# Review of a nanobody design against a Prevotella DUF4878 protein

The starting design is a nanobody (VHH) that sits against a largely helical face of its target, a DUF4878 domain-containing protein from unclassified Prevotella.

Target sequence: MRNILFCAAFGLLAMGCSDKDPRDMAAEAAKAYYDSLMAGGYGFFVDGVYRSDSIPSSYRDQLVVNAKMYVYELKEEHNGVNDIRIVRSSADSVSKVTNVFLMLCFGDSVNEEIVVPMVEKDGKWLMK

Starting nanobody: QVQLVESGGGLVQAGDSLRLSCAASGRTFSIDRMAWFRQAPGKEREFVAAIRWSSGRTYYADSVRGRFTISKDNAKNTVNLRMNSLKSEDTAIYYCAAQEAGGPGIMSFILSAVYWGQGTQVTVSS

The two are predicted to dock like this:
């Protein structure tokens, strides 16, 4: 049964389920949010923040403004961001948060590790 | 609660200079950054310049670097934008913004409260 259930050679072939580790999915999502932020996708980043309720469009616009200002400060202080690498991720079963560790590789050759807490809601990974 | 009032806008010719001022009042003790944004008709509001209140460090959009200078006057709780070598592309409503200090980290920065002025029109004729 295990071999048949897990794609054993005897033709358990139709169960091509997604077998991505949720920690890897969370890490890919966190990297995508931050890559988009640094590339000017401020709305995508802001919409990736977990919220229990919807927010007014005027509040969302303010968060977009803040994201823009943050990126411009990075341009001045570190000459921007050259690369973002996934370092690791770890799930916390008590809080139901997956902590993704990203390395921000700045244009001035300084690196900074950040922690991005991630939660899954309705099939999407969001930043908490 | 923070109130922001811009002044100094007007109609000028290309190549001219203009100085905008933004006076902050109210509960300003938590403000750590003030900024200028601008919005031309039919376009999104874009960042122009910012100053970190605590350090005096300044930040500029590439389109204005070298032409515009942001500065602060601590005694008056004001921020100024000196705009030199104005171009028709600089025509916009200029908005002052003030951002509260947040905790450490990106998310605290992005979630910090922002206050806006009502804007002042700058028109640069060619």
């Amino acid at each position: 049964m295990r071999n048949i259930l897990f794609c054993a050679a005897f033709g358990l072939l139709a169960m091509g389920c997604s077998d991505k580790d949720p920690r890897d999915m969370a890490a890919e999502a966190a990297k995508a949010y931050y890559d988009s932020l640094m590339a000017g996708g401020y709305g995508f980043f802001v919409d990736g923040v977990y919220r229990s309720d919807s927010i007014p469009s005027s509040y969302r616009d303010q968060l977009v403004v803040n994201a823009k200002m943050y990126v411009y400060e990075l341009k001045e202080e570190h000459n921007g961001v050259n690369d973002i690498r996934i370092v690791r991720s770890s799930a916390d079963s008590v809080s139901k948060v997956t902590n993704v560790f990203l390395m921000l590789c700045f244009g001035d050759s300084v690196n900074e590790e950040i922690v991005v807490p991630m939660v899954e809601k309705d099939g999407k990974w969001l930043m908490k | 609660q923070v109130q922001l009032v811009e002044s100094g806008g007007g109609l000028v010719q290309a190549g001219d200079s203009l100085r905008l001022s933004c006076a902050a009042s109210g509960r300003t003790f938590s403000i750590d950054r003030m900024a200028w944004f601008r919005q031309a008709p039919g376009k999104e509001r874009e960042f122009v310049a910012a100053i970190r209140w605590s350090s005096g460090r300044t930040y500029y959009a590439d389109s204005v670097r070298g032409r515009f200078t942001i500065s602060k006057d601590n005694a008056k709780n004001t921020v100024n934008l000196r705009m030199n070598s104005l171009k028709s592309e600089d025509t916009a409503i200029y908005y002052c913004a003030a951002q509260e200090a947040g905790g450490p980290g990106i998310m605290s920065f992005i979630l910090s409260a922002v206050y806006w002025g009502q804007g002042t029109q700058v028109t640069v004729s060619s």

Residues are numbered sequentially along each chain, with no antibody scheme. The nanobody's CDR3 lays Ile106, Met107, Phe109, Ile110 and Leu111 on a mostly hydrophobic surface that includes target Phe45, Leu63, Met69 and Tyr70, while its backbone hydrogen bonds to target Asn66. Framework aromatics cover target Val65, Met69 and Tyr72, and several nanobody arginines pair with an acidic patch formed by target Glu73, Glu76 and Glu77.

All structures and outcomes here are computed rather than measured, with each mutation judged by comparing the scores of predicted interfaces.

## R52G

Arg52 in CDR2 forms a salt bridge with target Glu73, and glycine removes its side chain entirely. The variant scores about level with the starting design. Gly52 makes no stable contact, so this salt bridge appears dispensable, perhaps because nanobody Arg33 also pairs with that glutamate. The starting design remains the running best.

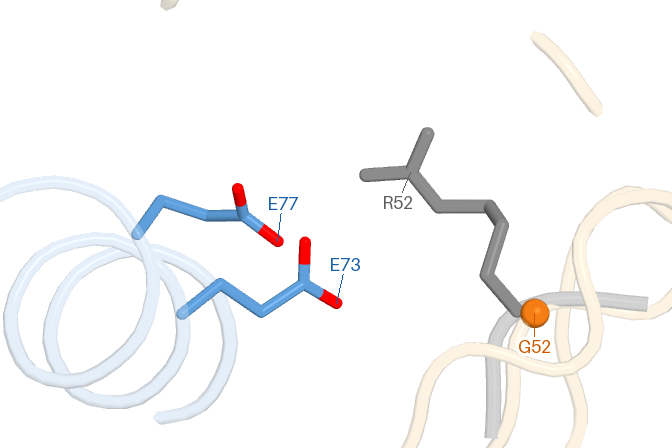
R52G, with the old side chain in gray, the new residue in orange, and target Glu73 and Glu77 in blue. These views use one predicted model apiece and draw its polar contacts as dashes; a bond that most other predictions lack is treated as absent in the text.

## R57H

Histidine replaces CDR2 Arg57, which hydrogen bonds to the backbone of target Glu76 and lies against Glu77, forming a salt bridge with it. The score hardly moves, and the mutation is not kept. His57 only grazes target Glu77, suggesting that the arginine's interactions add little, as is common for charge pairs exposed to water.

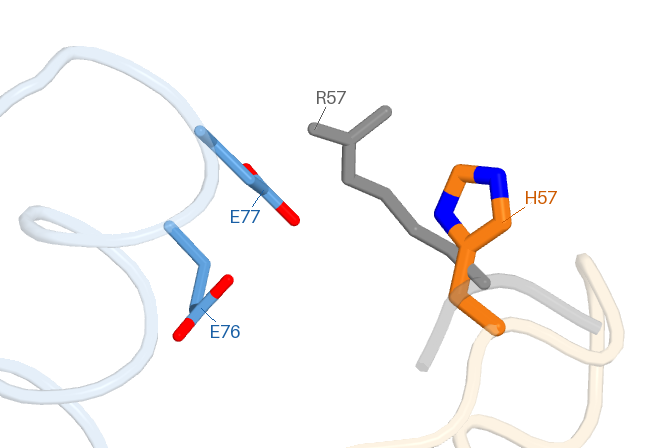
R57H beside target Glu76 and Glu77.

## L111I

Leu111 in CDR3 rests on target Leu63 and here becomes its isomer, isoleucine. The variant is neither superior nor inferior by the score and is set aside. Ile111 brushes target Tyr59, Leu63 and Asn66, while nanobody Gln99 takes over from Arg33 in packing against target Met69. A close fit at position 111 seems unnecessary.

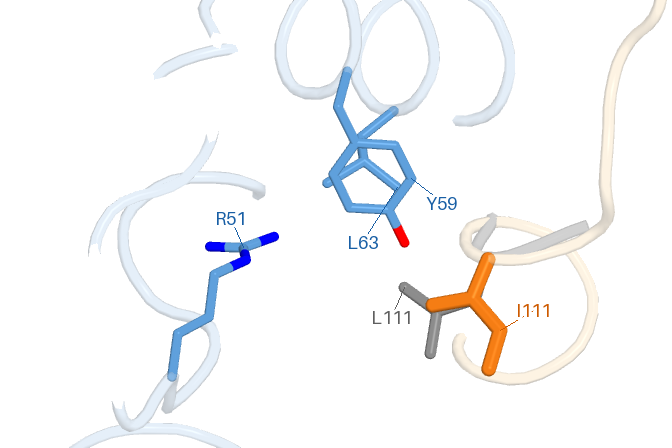
L111I with target Arg51, Tyr59 and Leu63.

## T58W

Thr58 in CDR2, in only marginal contact with target Glu76, becomes a much larger tryptophan. The result is comparable to the running best, which stays in place. Trp58 has the same faint contact, so the added bulk probably points away from the interface.

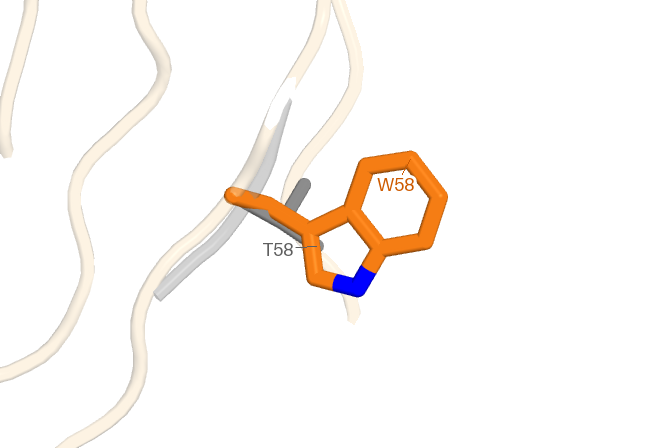
T58W, with no target residue near enough to be drawn.

## F109L

Phe109 in CDR3 nestles against target Met69, Tyr70 and Glu73, and this mutation exchanges its ring for the branched side chain of leucine. By the score the variant is far inferior, and it is discarded. The prediction no longer settles on a reliable placement of the nanobody, so no new contacts can be described. The likely explanation is that the broad, flat ring anchors CDR3 on the helix in a way that a smaller hydrophobic group cannot.

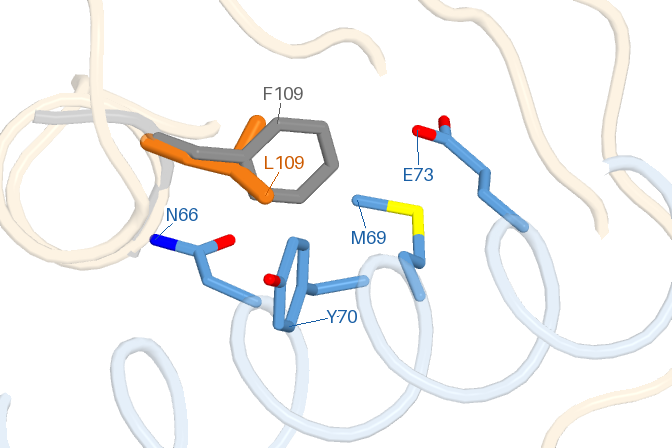
F109L among target Asn66, Met69, Tyr70 and Glu73.

## R33W

Tryptophan replaces CDR1 Arg33, which touches target Met69 and forms a salt bridge with Glu73. This variant roughly ties with the running best and is not adopted. Trp33 retains the methionine contact without the charge pair. Nanobody Phe37 loses target Met69, and nanobody Tyr59 loses its packing on target Glu73 and its hydrogen bond to Glu77. Either these contacts matter little or the indole's packing offsets their loss.

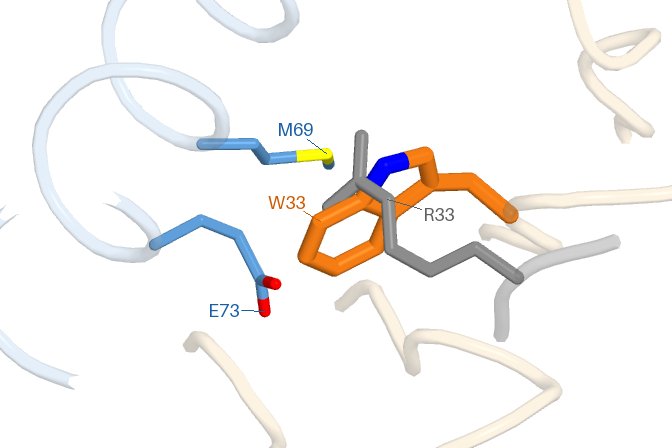
R33W next to target Met69 and Glu73.

## I110V

Ile110 in CDR3 contacts target Phe45, Asn66 and Ala67, and its backbone hydrogen bonds to Asn66. Shortening it to valine leaves the score essentially unchanged, so the starting design still stands. Val110 keeps the backbone bond and the contact with target Ala67, which may be the essential part of this position's role. Elsewhere, the salt bridge to target Glu77 passes from nanobody Arg57 to Arg52, and nanobody Phe37 leaves target Met69.

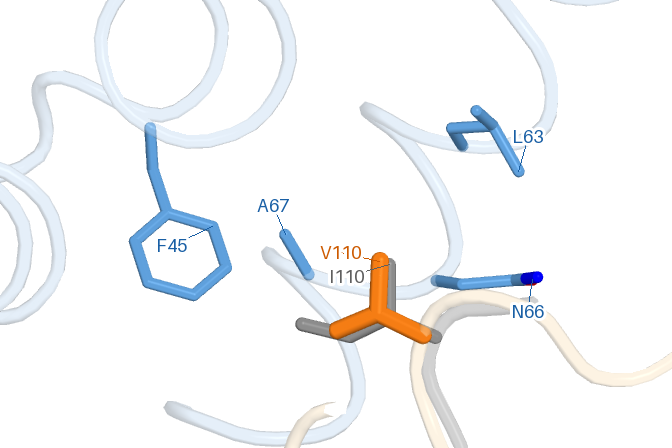
I110V with target Phe45, Leu63, Asn66 and Ala67.

## S112A

Ser112 in CDR3 also hydrogen bonds to target Asn66 through its backbone, and alanine removes its hydroxyl. The variant is superior by the score and becomes the running best. Ala112 preserves the bond, while target Met69 gains a contact with nanobody Gln99 and loses one with Phe37. That exchange does not clearly explain the gain. Alanine may favor the local loop conformation that presents the backbone to the target.

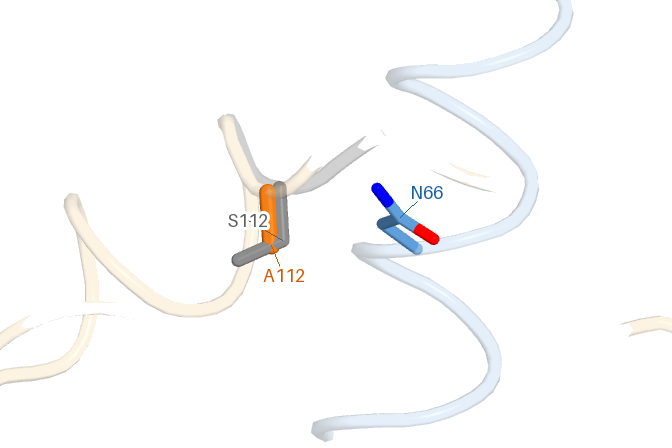
S112A beside target Asn66.

## R57S

In the design carrying S112A, nanobody Arg57 lies along target Glu77 and forms a salt bridge with it. Substituting serine makes no appreciable difference to the score, and arginine stays. Ser57 scarcely reaches the glutamate, and nanobody Ala50 picks up a contact with target Met69. As with histidine, the charge pair appears expendable.

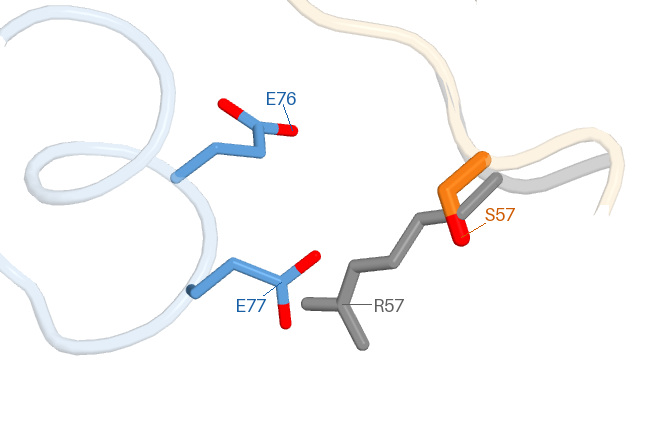
R57S near target Glu76 and Glu77.

## G102A

Gly102 in CDR3 has no persistent contact with the target, and alanine adds a methyl group to it. This variant proves superior by the score, so G102A joins S112A in the running best. Ala102 has no persistent contact either, leaving the gain unexplained by the interface. One possibility is that alanine, with less backbone freedom than glycine, steadies the loop in its bound shape.

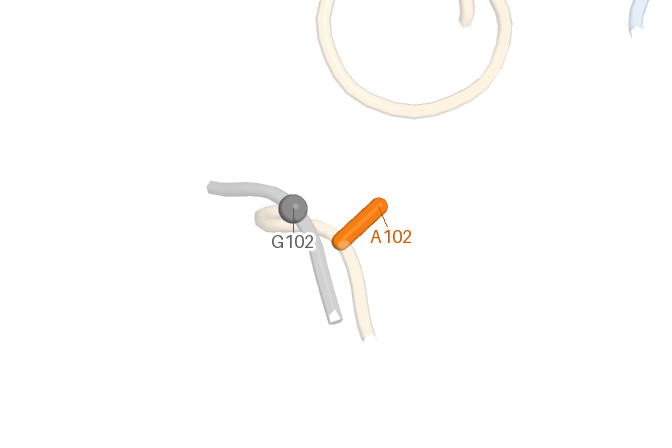
G102A, with no target residue close enough to appear.

## M107L

Leucine replaces CDR3 Met107, which spans target Phe45, Val49 and Met127. The score places the variant as inferior to the running best, and methionine is retained. Leu107 holds only target Phe45, although nanobody Leu111 gains a contact with target Leu63. The shorter, branched side chain probably cannot reach across this hydrophobic patch.

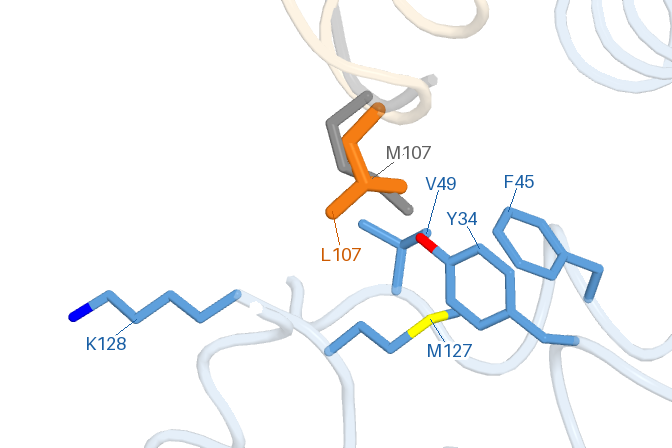
M107L with target Tyr34, Phe45, Val49, Met127 and Lys128.

## V114G

Val114 in CDR3 leans on target Gln62 and is reduced here to glycine. The variant is inferior by the score and is dropped. Gly114 has only a glancing contact with the glutamine. Nanobody Leu111 gains packing on target Leu63 and nanobody Trp116 a hydrogen bond to target Gln62, but these evidently do not compensate. Lost packing, a more flexible loop, or both could be responsible.

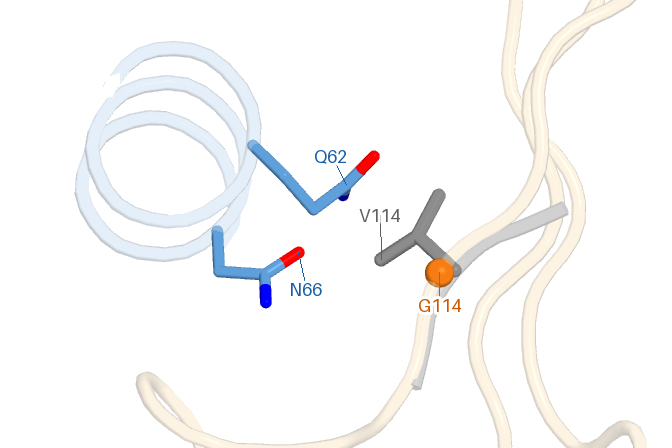
V114G beside target Gln62 and Asn66.

## A35R

Ala35 in CDR1 only just reaches target Met69, and arginine puts a long, positively charged side chain in its place. By the score this variant is superior, and A35R is carried forward with S112A and G102A. Arg35 packs against target Met69 and forms a salt bridge with Glu73. It plausibly suits the site because its aliphatic stem covers the methionine while its tip meets the acid.

The surroundings shift too, and may contribute. Nanobody Tyr59 and the backbone of Tyr60 engage target Tyr72, and nanobody Trp116 hydrogen bonds to target Gln62. Nanobody Arg45, Tyr59 and Gln99 give up interactions with target Lys68, Glu77 and Asn66, respectively.

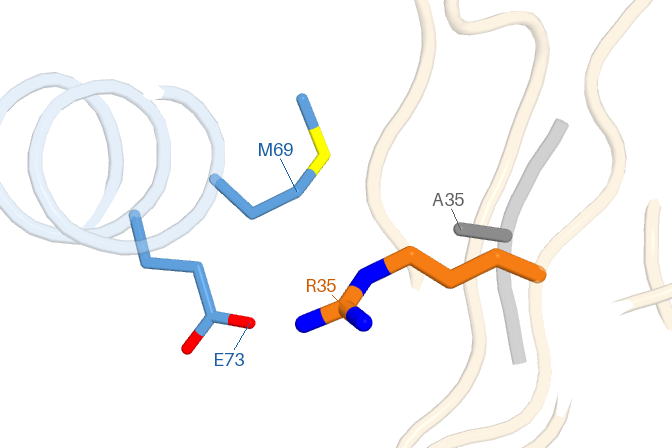
A35R with target Met69 and Glu73.

## M107F

Nanobody Met107, still lying across target Phe45, Val49 and Met127, now becomes phenylalanine. The variant is on a par with the running best and does not replace it. Phe107 keeps the same partners. Read alongside M107L, this suggests that the patch needs a hydrophobic side chain with enough reach, whether flexible or aromatic.

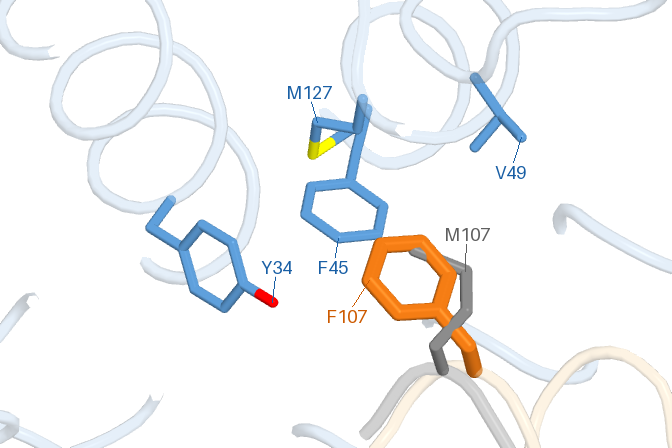
M107F among target Tyr34, Phe45, Val49 and Met127.

## R57S in the A35R background

In the running best, nanobody Arg57 makes only a hydrogen bond to the backbone of target Glu76, and serine is substituted again. The two designs score much alike, so the mutation is not kept. Ser57 has no lasting target contact, which implies that this backbone bond also contributes little.

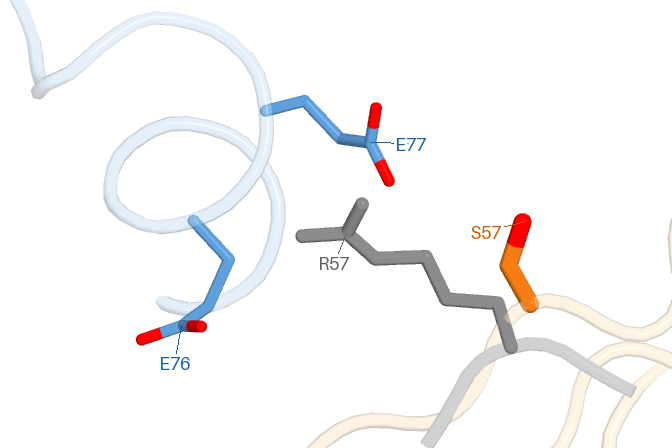
R57S alongside target Glu76 and Glu77.

## The design with A35R, G102A and S112A

The best design overall carries A35R, G102A and S112A. It is far superior to the starting design by the score, and its interface is predicted with confidence, although whether it really binds is unknown.

Final nanobody: QVQLVESGGGLVQAGDSLRLSCAASGRTFSIDRMRWFRQAPGKEREFVAAIRWSSGRTYYADSVRGRFTISKDNAKNTVNLRMNSLKSEDTAIYYCAAQEAAGPGIMSFILAAVYWGQGTQVTVSS

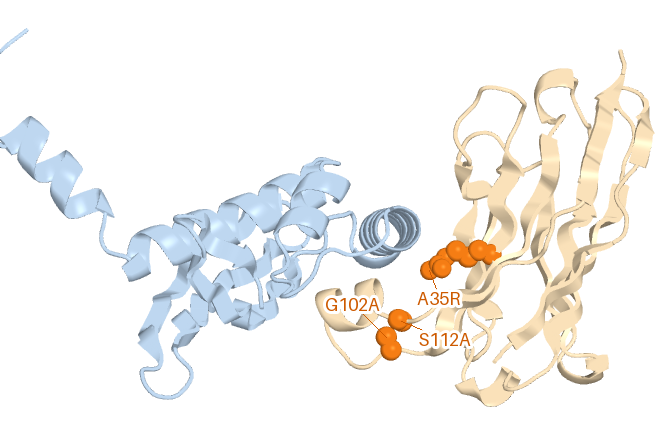
The whole final complex, with the target in pale blue, the nanobody in pale orange, and the side chains changed by A35R, G102A and S112A as orange spheres.

## What this target wants from a binder

The predictions favor an interface carried by a hydrophobic CDR3. Nanobody Phe109 against target Met69 and Tyr70 is the clearest preference, followed by methionine or phenylalanine at 107 to span target Phe45, Val49 and Met127. Nanobody Ile106 extends this surface but is untested. Isoleucine or valine at 110 and alanine at 112 maintain the backbone bonds to target Asn66, valine at 114 covers target Gln62, and alanine is preferred to glycine at 102.

At the acidic patch, the predictions favor arginine at nanobody position 35, where it combines packing on target Met69 with a salt bridge to Glu73. The nanobody arginines at 33, 52 and 57 can each be replaced singly with little effect, and extra bulk at 58 brings no evident benefit. The changes to avoid are those that shrink the CDR3 side chains on which the modelled interface appears to depend: leucine at 109 or 107, and glycine at 114.